The target is a RelE/StbE family addiction module toxin from Parabacteroides.

Target sequence: MEKPLIIKWKRTARKKARVTYAWYKKEMGVRAADKFINDILEATDLLALNPNMGQPIELKTETCKRNYRSFVEHKNHKIIYYVEKETIHIADIWSNSQDPKEFSKRLK

Starting nanobody (VHH), numbered sequentially along the chain: EVQLVESGGGLVQPGGSLRLSCAASGFTISEGRMSWVRQAPGKGLEWIGVIFSNGNTYYNPSLKSLVTISRDNSKNTLYLQMNSLRAEDTATYYCARIERGGLATTYSITMIWGQGTTVTVSS

Computed backbone of the complex, before any changes:
Amino acid sequence: MEKPLIIKWKRTARKKARVTYAWYKKEMGVRAADKFINDILEATDLLALNPNMGQPIELKTETCKRNYRSFVEHKNHKIIYYVEKETIHIADIWSNSQDPKEFSKRLK
Amino acid sequence: EVQLVESGGGLVQPGGSLRLSCAASGFTISEGRMSWVRQAPGKGLEWIGVIFSNGNTYYNPSLKSLVTISRDNSKNTLYLQMNSLRAEDTATYYCARIERGGLATTYSITMIWGQGTTVTVSS
Repeated sequence: MEKPLIIKWKRTARKKARVTYAWYKKEMGVRAADKFINDILEATDLLALNPNMGQPIELKTETCKRNYRSFVEHKNHKIIYYVEKETIHIADIWSNSQDPKEFSKRLK
Repeated sequence: EVQLVESGGGLVQPGGSLRLSCAASGFTISEGRMSWVRQAPGKGLEWIGVIFSNGNTYYNPSLKSLVTISRDNSKNTLYLQMNSLRAEDTATYYCARIERGGLATTYSITMIWGQGTTVTVSS
């Protein structure tokens, strides 16, 4: 095992985390919101230790040259990320269809 | 002072099983993230798996069928159960505490290690 990767949150992912946290807090209370963010942070720590645990995302075209991967957190959310050098970039968080704040998927 | 002490290593026959222990002091293992890592002679470190504060476990896919991580919070002790051991499982096994270096948008995680316990799988 190499050294754990440096974790960097991209702006889109940070915004998604804030919006999703606010939704959980409003709809289900602060405990649910805290669980959401803690579960996401634990998953990103796992990915920094073993970035190959996520599945490759097939982006067949366009200008995107990055090798994006997705990791499913407890059936509720997908963490979209890629590795560059010694850094894992948390690019986006996608929610399941039961989350009314589904924000997909424009990857660069 | 944070300390981690591994034990339970030794000589075991191929196909055998072994349970390693990691006694933690200076912190409560259920409030953090704990991991097992190994290093075979002449090789780099290989991550085995992690247990999170909520009890969820995740494993290196190449090892997932061979190992189980558990803990006993009343004894502040982490365990690694290893089954169907093979010669290539010969290694020094370390337990580790995973720490996160802040809440900024760019950060790293670090591991605080024990001294290790050696497992030799040999006829």

All structures and binding effects described here come from computation, and none has been measured.

## Variant 1: Y58Q and Y107F

Together, Y58Q and Y107F are predicted to diminish binding relative to the starting design. In the starting binder, Tyr58 of CDR2 rests against target Leu46 and Phe71, while Tyr107 of CDR3 lies against target Ile7 and shares a backbone hydrogen bond with it.

The variant cannot be placed reliably on the target, so its contacts are unknown. Glutamine may cover the Leu46 and Phe71 patch less well than a ring does, but the missing hydroxyl at 107 could also matter. Neither substitution is kept.

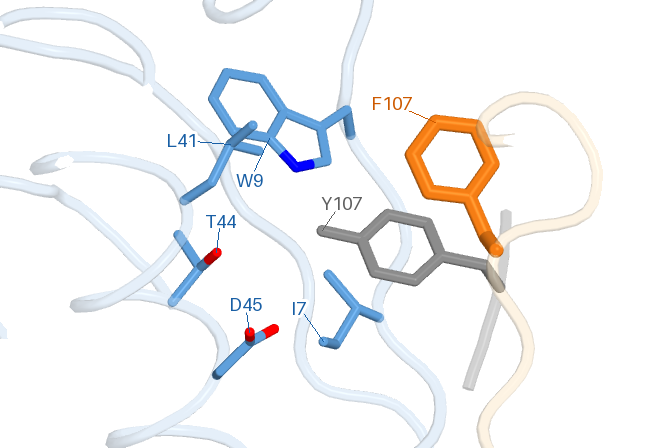
Y107F laid onto the starting pose near target Ile7, Trp9 and Thr44, with the old side chain in gray, the new one in orange and target residues in blue. Here and below, any dashes link polar atoms that lie close in one sampled model; the text follows the consensus of the predictions, so the two can differ.

## Variant 2: M111L

With M111L in CDR3, predicted binding is improved. Met111 touches target Met1 and Leu49, whereas leucine keeps only the Leu49 contact. Elsewhere, binder Phe52 picks up target Ala43.

Leucine is less flexible than methionine and may settle against Leu49 at a lower cost in lost motion, which could outweigh its shorter reach. This becomes the best design so far.

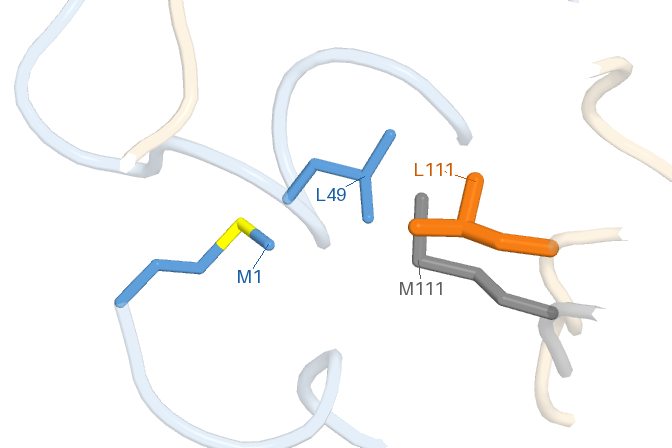
M111L beside target Met1 and Leu49.

## Variant 3: G32A

G32A in CDR1 leaves predicted binding essentially unchanged. Gly32 only grazes target Glu42, and alanine has no consistent partner on the target. The added methyl group seems to be tolerated without finding anything useful to cover, so Gly32 stays.

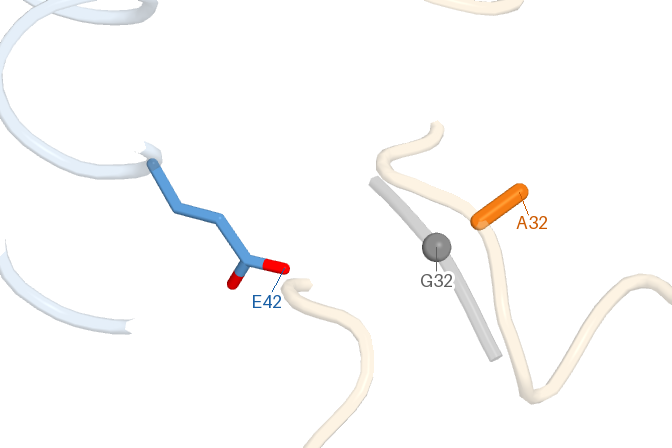
G32A shown with target Glu42.

## Variant 4: L111I

L111I ranks worse than the best design so far. Leu111 sits against target Leu49, and with isoleucine there is no dependable model of the complex.

These two side chains have the same size and similar hydrophobicity, which points to shape. Isoleucine branches right next to the backbone, unlike both leucine and methionine, and may fit this end of CDR3 less comfortably. Leu111 is retained.

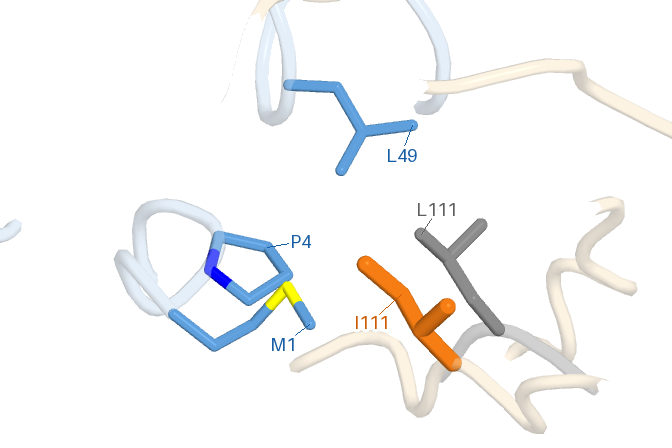
L111I with target Met1, Pro4 and Leu49.

## Variant 5: N56Q

The CDR2 substitution N56Q ranks about level with the best design so far. Asn56 hydrogen-bonds to target His74, and the longer glutamine keeps that bond while also leaning against the histidine. Meanwhile, binder Phe52 loses touch with target Ala43 and Leu46. The gain and the losses may offset each other, and Asn56 stays.

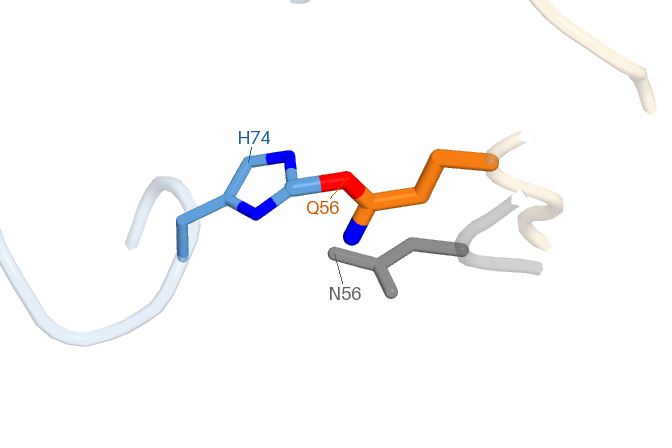
N56Q next to target His74.

## Variant 6: A104Q and I109V

Pairing A104Q with I109V, both in CDR3, is expected to reduce affinity. Ala104 makes no lasting contact with the target, while Ile109 nestles among target Pro4, Asp45 and Leu49.

The variant's binding geometry is uncertain. Removing a carbon from a well-packed side chain could loosen the fit, or glutamine could alter the loop, and this pair cannot separate the two effects. The design with M111L alone remains the best so far.

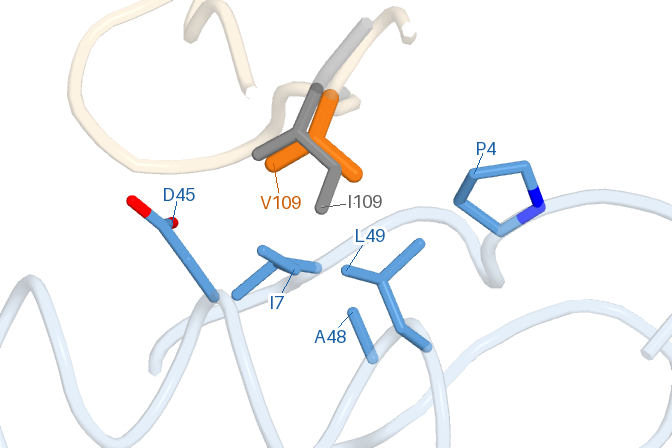
I109V among target Pro4, Ile7, Asp45, Ala48 and Leu49.

## Variant 7: F52L

Predicted binding is about the same after F52L in CDR2. Phe52 covers target Glu42, Ala43 and Leu46. Leucine holds on to Glu42 and Leu46 but gives up Ala43, and binder Trp47 gains a contact with target Leu49.

An aliphatic side chain apparently serves about as well as a ring on this part of the target helix. With no clear advantage to the change, Phe52 remains.

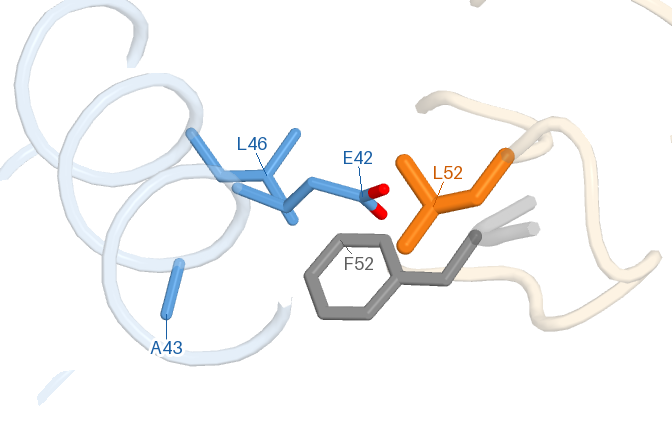
F52L against target Glu42, Ala43 and Leu46.

## Variant 8: I98Y

I98Y, near the start of CDR3, is inferior by the score. Ile98 makes a hydrophobic contact with target Leu49, and the tyrosine variant has no trustworthy pose.

Binder Ile109 and Leu111 also gather around Leu49, so a long, rigid ring with a polar tip may be hard to accommodate. The isoleucine is kept.

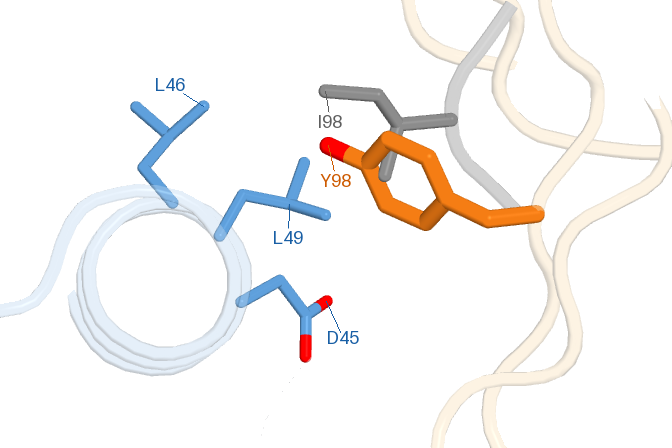
I98Y near target Asp45, Leu46 and Leu49.

## Variant 9: N54H and R100E

Combining N54H in CDR2 with R100E in CDR3 is predicted to diminish binding sharply. Asn54 only brushes target Lys35 and His74, but Arg100 lies along target Leu41 and forms a salt bridge with Asp45.

No reliable complex emerges. Charge reversal is the likelier cause, since it would put a carboxylate near target Asp45 and Glu42, although a contribution from His54 cannot be excluded. Both substitutions are dropped.

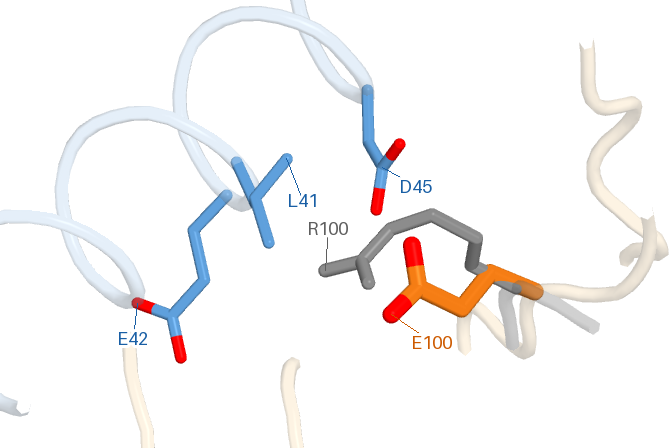
R100E with target Leu41, Glu42 and Asp45.

## Variant 10: T105E and I109V

Predicted binding is reduced when T105E accompanies I109V in CDR3. Thr105 pairs its backbone with that of target Trp9 and touches Arg14, while Ile109 contacts target Pro4, Asp45 and Leu49.

A glutamate near Arg14 might look attractive, but the variant is too uncertainly placed to show a salt bridge. Threonine favors extended backbones, so replacing it could weaken the pairing with the target strand. The valine may also contribute, and the pair is not adopted.

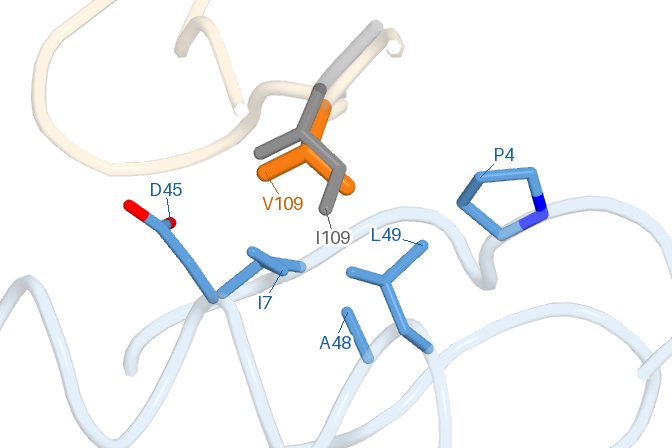
I109V shown with target Pro4, Asp45 and Leu49.

## Variant 11: G32D and R100Y

The variant carrying G32D and R100Y ranks far worse than the best design so far. Tyrosine cannot reproduce the salt bridge from binder Arg100 to target Asp45, and aspartate adds a negative charge where Gly32 skims target Glu42.

The new contacts cannot be established, but both changes plausibly make the binder a poorer match for this acidic helix. Neither is kept. Both variants that remove Arg100 suffer large predicted losses, although each carries a second substitution.

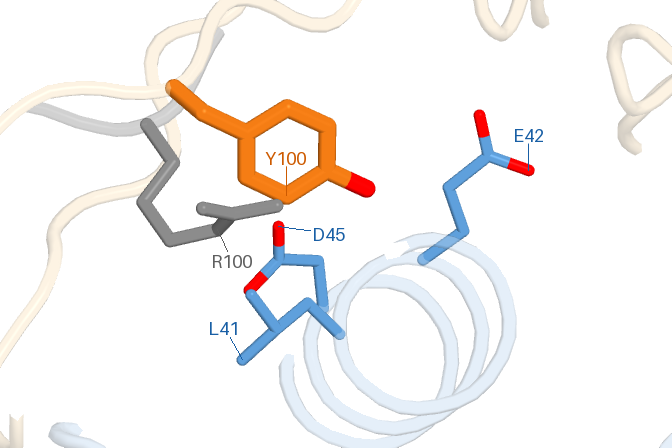
R100Y superimposed on the earlier design's pose, with target Leu41, Glu42 and Asp45.

## Variant 12: I109A

On its own, I109A is expected to reduce affinity. Ile109 spans target Pro4, Asp45 and Leu49, linking the target's N-terminal stretch to its helix. The alanine variant yields no convincing bound arrangement, and a lone methyl group is probably too small to fill that space. The best design so far stands.

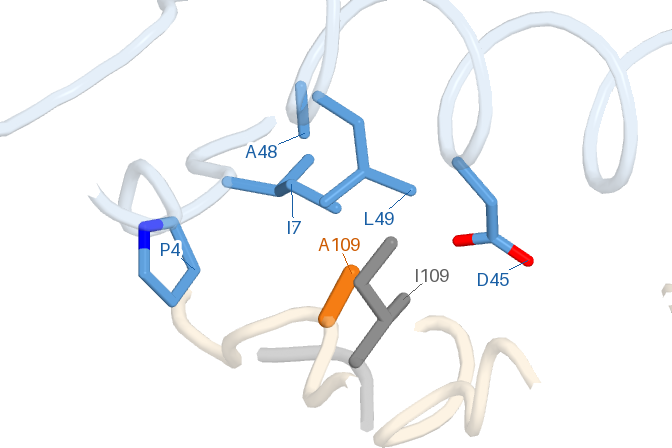
I109A amid target Pro4, Ile7, Asp45, Ala48 and Leu49.

## Variant 13: Y107G and I109N

With Y107G and I109N, predicted binding is greatly reduced. In the best design so far, Tyr107 meets target Ile7 through both packing and a backbone hydrogen bond, and it also hydrogen-bonds to target Thr44. Ile109 occupies the neighboring site by target Pro4 and Leu49.

Without a credible pose, the explanation rests on chemistry. Glycine removes the ring and loosens a backbone that pairs with a target strand, while asparagine brings a polar amide into largely nonpolar surroundings. Both are discarded.

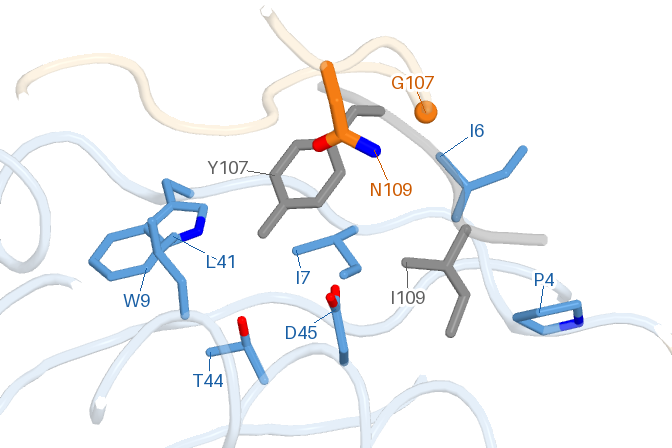
Y107G and I109N with target residues including Pro4, Ile7, Trp9, Thr44 and Asp45.

## Variant 14: Y58F and I109V

Y58F plus I109V is inferior by the score to the best design so far. There, Tyr58 contacts target Leu46, Met53 and Phe71, and Ile109 sits by target Pro4, Asp45 and Leu49.

Each substitution trims just one non-hydrogen atom, yet the variant's position on the target is unresolved, so contacts cannot explain the result. I109V has now appeared in three losing pairs without being tested alone. This pair is also set aside.

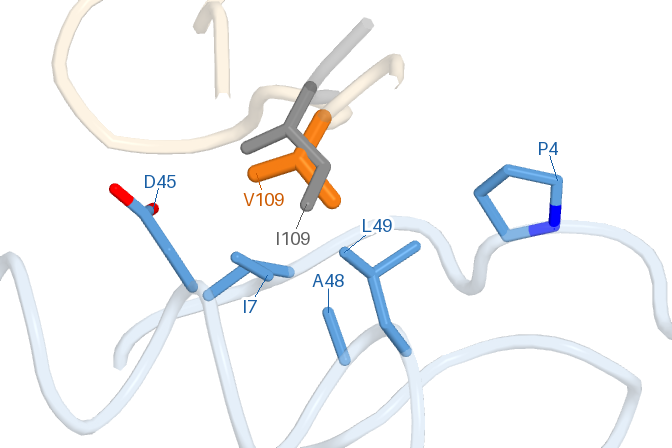
I109V in the vicinity of target Pro4, Asp45, Ala48 and Leu49.

## Variant 15: R33M, A104Q and I109V

The combination of R33M, A104Q and I109V is predicted to boost binding by a large margin. Arg33 in CDR1 forms salt bridges with target Glu42 and Asp45. Methionine gives those up, still lies against both residues and also reaches target Leu46. Gln104, like the alanine before it, has no stable target contact, and Val109 retains target Pro4, Asp45 and Leu49. Binder Tyr107 gains packing against target Trp9.

The useful comparison is variant 6, which has the same A104Q and I109V and ranks worse. R33M is the only difference, so it accounts for the turnaround in this background. A likely reason is that burying arginine costs more in lost hydration than its salt bridges repay, whereas methionine covers the helix without that penalty.

All three substitutions join M111L in the best design so far, although nothing shows that Gln104 or Val109 helps in itself.

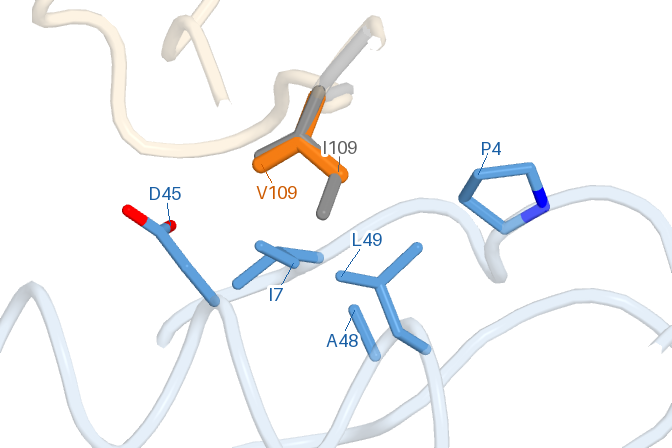
I109V surrounded by target Pro4, Ile7, Asp45, Ala48 and Leu49.

## Variant 16: Y58H

Y58H makes no clear difference to predicted binding. Tyr58 contacts target Leu46 and Phe71. Histidine keeps both, adds target Met53 and forms a hydrogen bond to target Glu73.

The extra contacts bring no evident benefit, perhaps because the new hydrogen bond merely replaces bonds to water. The best design so far is unchanged.

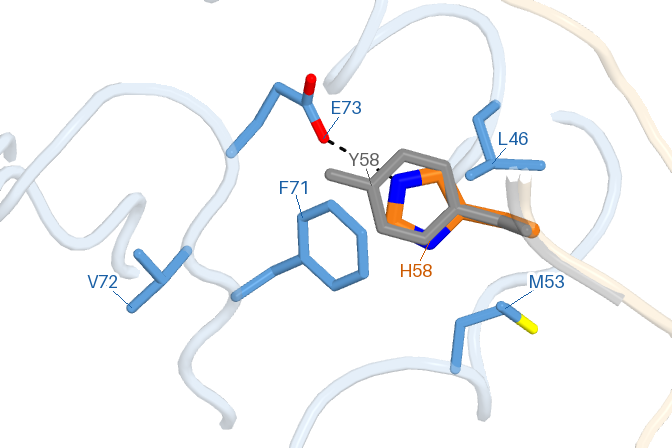
Y58H with target Leu46, Met53, Phe71 and Glu73.

## Variant 17: S53D, Y58V and V109Y

Introducing S53D, Y58V and V109Y together is expected to reduce affinity substantially. Ser53 in CDR2 hydrogen-bonds to target Asn38 and Glu42, while aspartate makes no persistent contact, possibly because Glu42 repels it. Val58 keeps target Leu46 but no longer reaches Phe71. Tyr109 retains target Pro4 and Asp45, adds Ile7, Ala48 and a hydrogen bond to Asp45, and loses Leu49.

The effects spread across the interface. Binder Met33 loses target Glu42 and Leu46, and binder Trp47 also loses Leu46. New contacts form from binder Val50, Asn54 and Leu111 to target Leu49, Glu42 and Pro4, respectively. This suggests a shifted fit that covers Leu46 less well, but no single substitution can be blamed. None is carried forward.

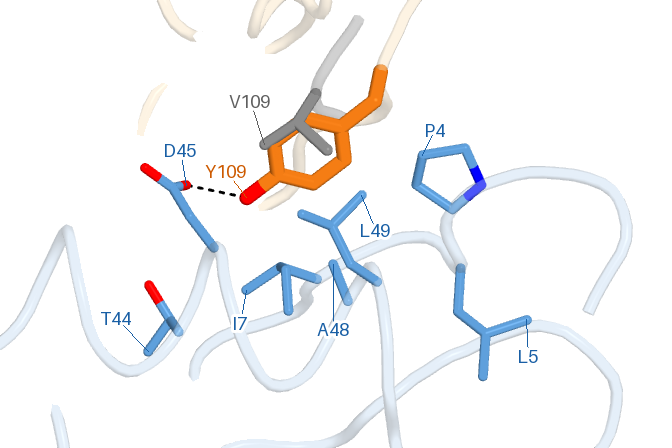
V109Y with target Pro4, Ile7, Asp45, Ala48 and Leu49.

## Variant 18: Y58H and G102P

Y58H together with the CDR3 substitution G102P is expected to enhance affinity. His58 preserves the tyrosine's contacts with target Leu46 and Phe71 and adds a hydrogen bond to Glu73. Neither glycine nor proline at 102 steadily touches the target, but binder Leu103 now meets target Leu41, while binder Thr105 loses target Arg14.

Since Y58H alone is about neutral in variant 16, the gain appears to come from G102P, at least alongside His58. Proline restricts the backbone and may hold the loop in a shape that presents Leu103 to the helix. Both substitutions are kept.

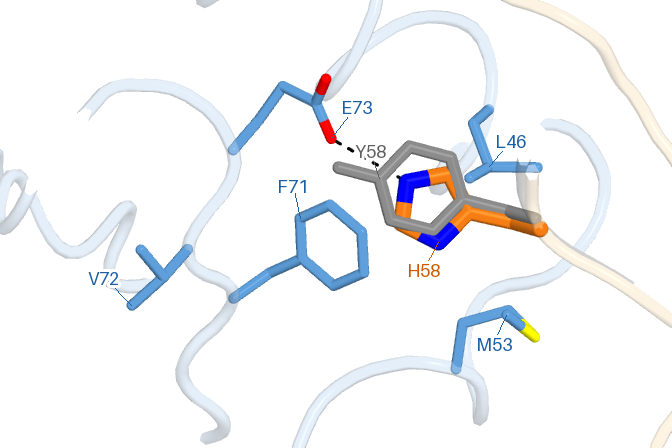
Y58H alongside target Leu46, Phe71 and Glu73.

## The resulting design

Variant 18 is the best design overall. It carries R33M, Y58H, G102P, A104Q, I109V and M111L, ranks far better than the start and has a confidently predicted interface.

Final sequence: EVQLVESGGGLVQPGGSLRLSCAASGFTISEGMMSWVRQAPGKGLEWIGVIFSNGNTHYNPSLKSLVTISRDNSKNTLYLQMNSLRAEDTATYYCARIERGPLQTTYSVTLIWGQGTTVTVSS

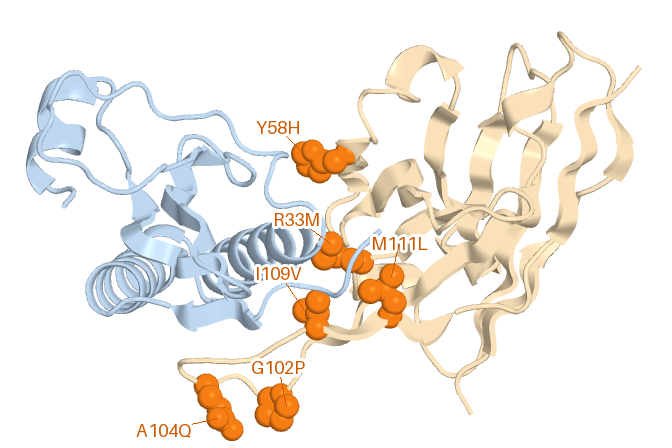
The whole final complex, with the target in pale blue, the binder in pale orange and the side chains that differ from the start as orange spheres.

## What this target wants from a binder

The predictions favor well-fitted hydrophobic cover over target Leu46 and Leu49. Around Leu46, the binder supplies Met33, Trp47, Val50, Phe52 and His58. Methionine is strongly preferred to arginine at 33 in the background tested, leucine can stand in at 52, and either tyrosine or histidine suits 58. Around Leu49, medium-sized aliphatic side chains are favored: isoleucine at binder position 98, leucine at 111, and isoleucine or valine at 109, with valine succeeding only alongside Met33.

The target's acidic residues are best met by a positive charge at binder position 100, facing Asp45, and by neutral hydrogen-bond donors at 53, 54, 56 and 58, facing Asp39, Glu42 and Glu73. Binder Thr105 and Tyr107 pair through their backbones with target Trp9 and Ile7, and proline at 102 appears to support that loop. The binder's framework also takes part, with Val37, Leu45, Trp47 and Trp113 gathered around target Met1, though none of these was varied.

On the binder, the predictions argue against tyrosine at 98, alanine at 109 and isoleucine at 111. With less certainty, because the evidence comes from combined substitutions, they also discourage removing Arg100, placing acidic side chains at 32 or 53, and stripping the ring from 58 or 107.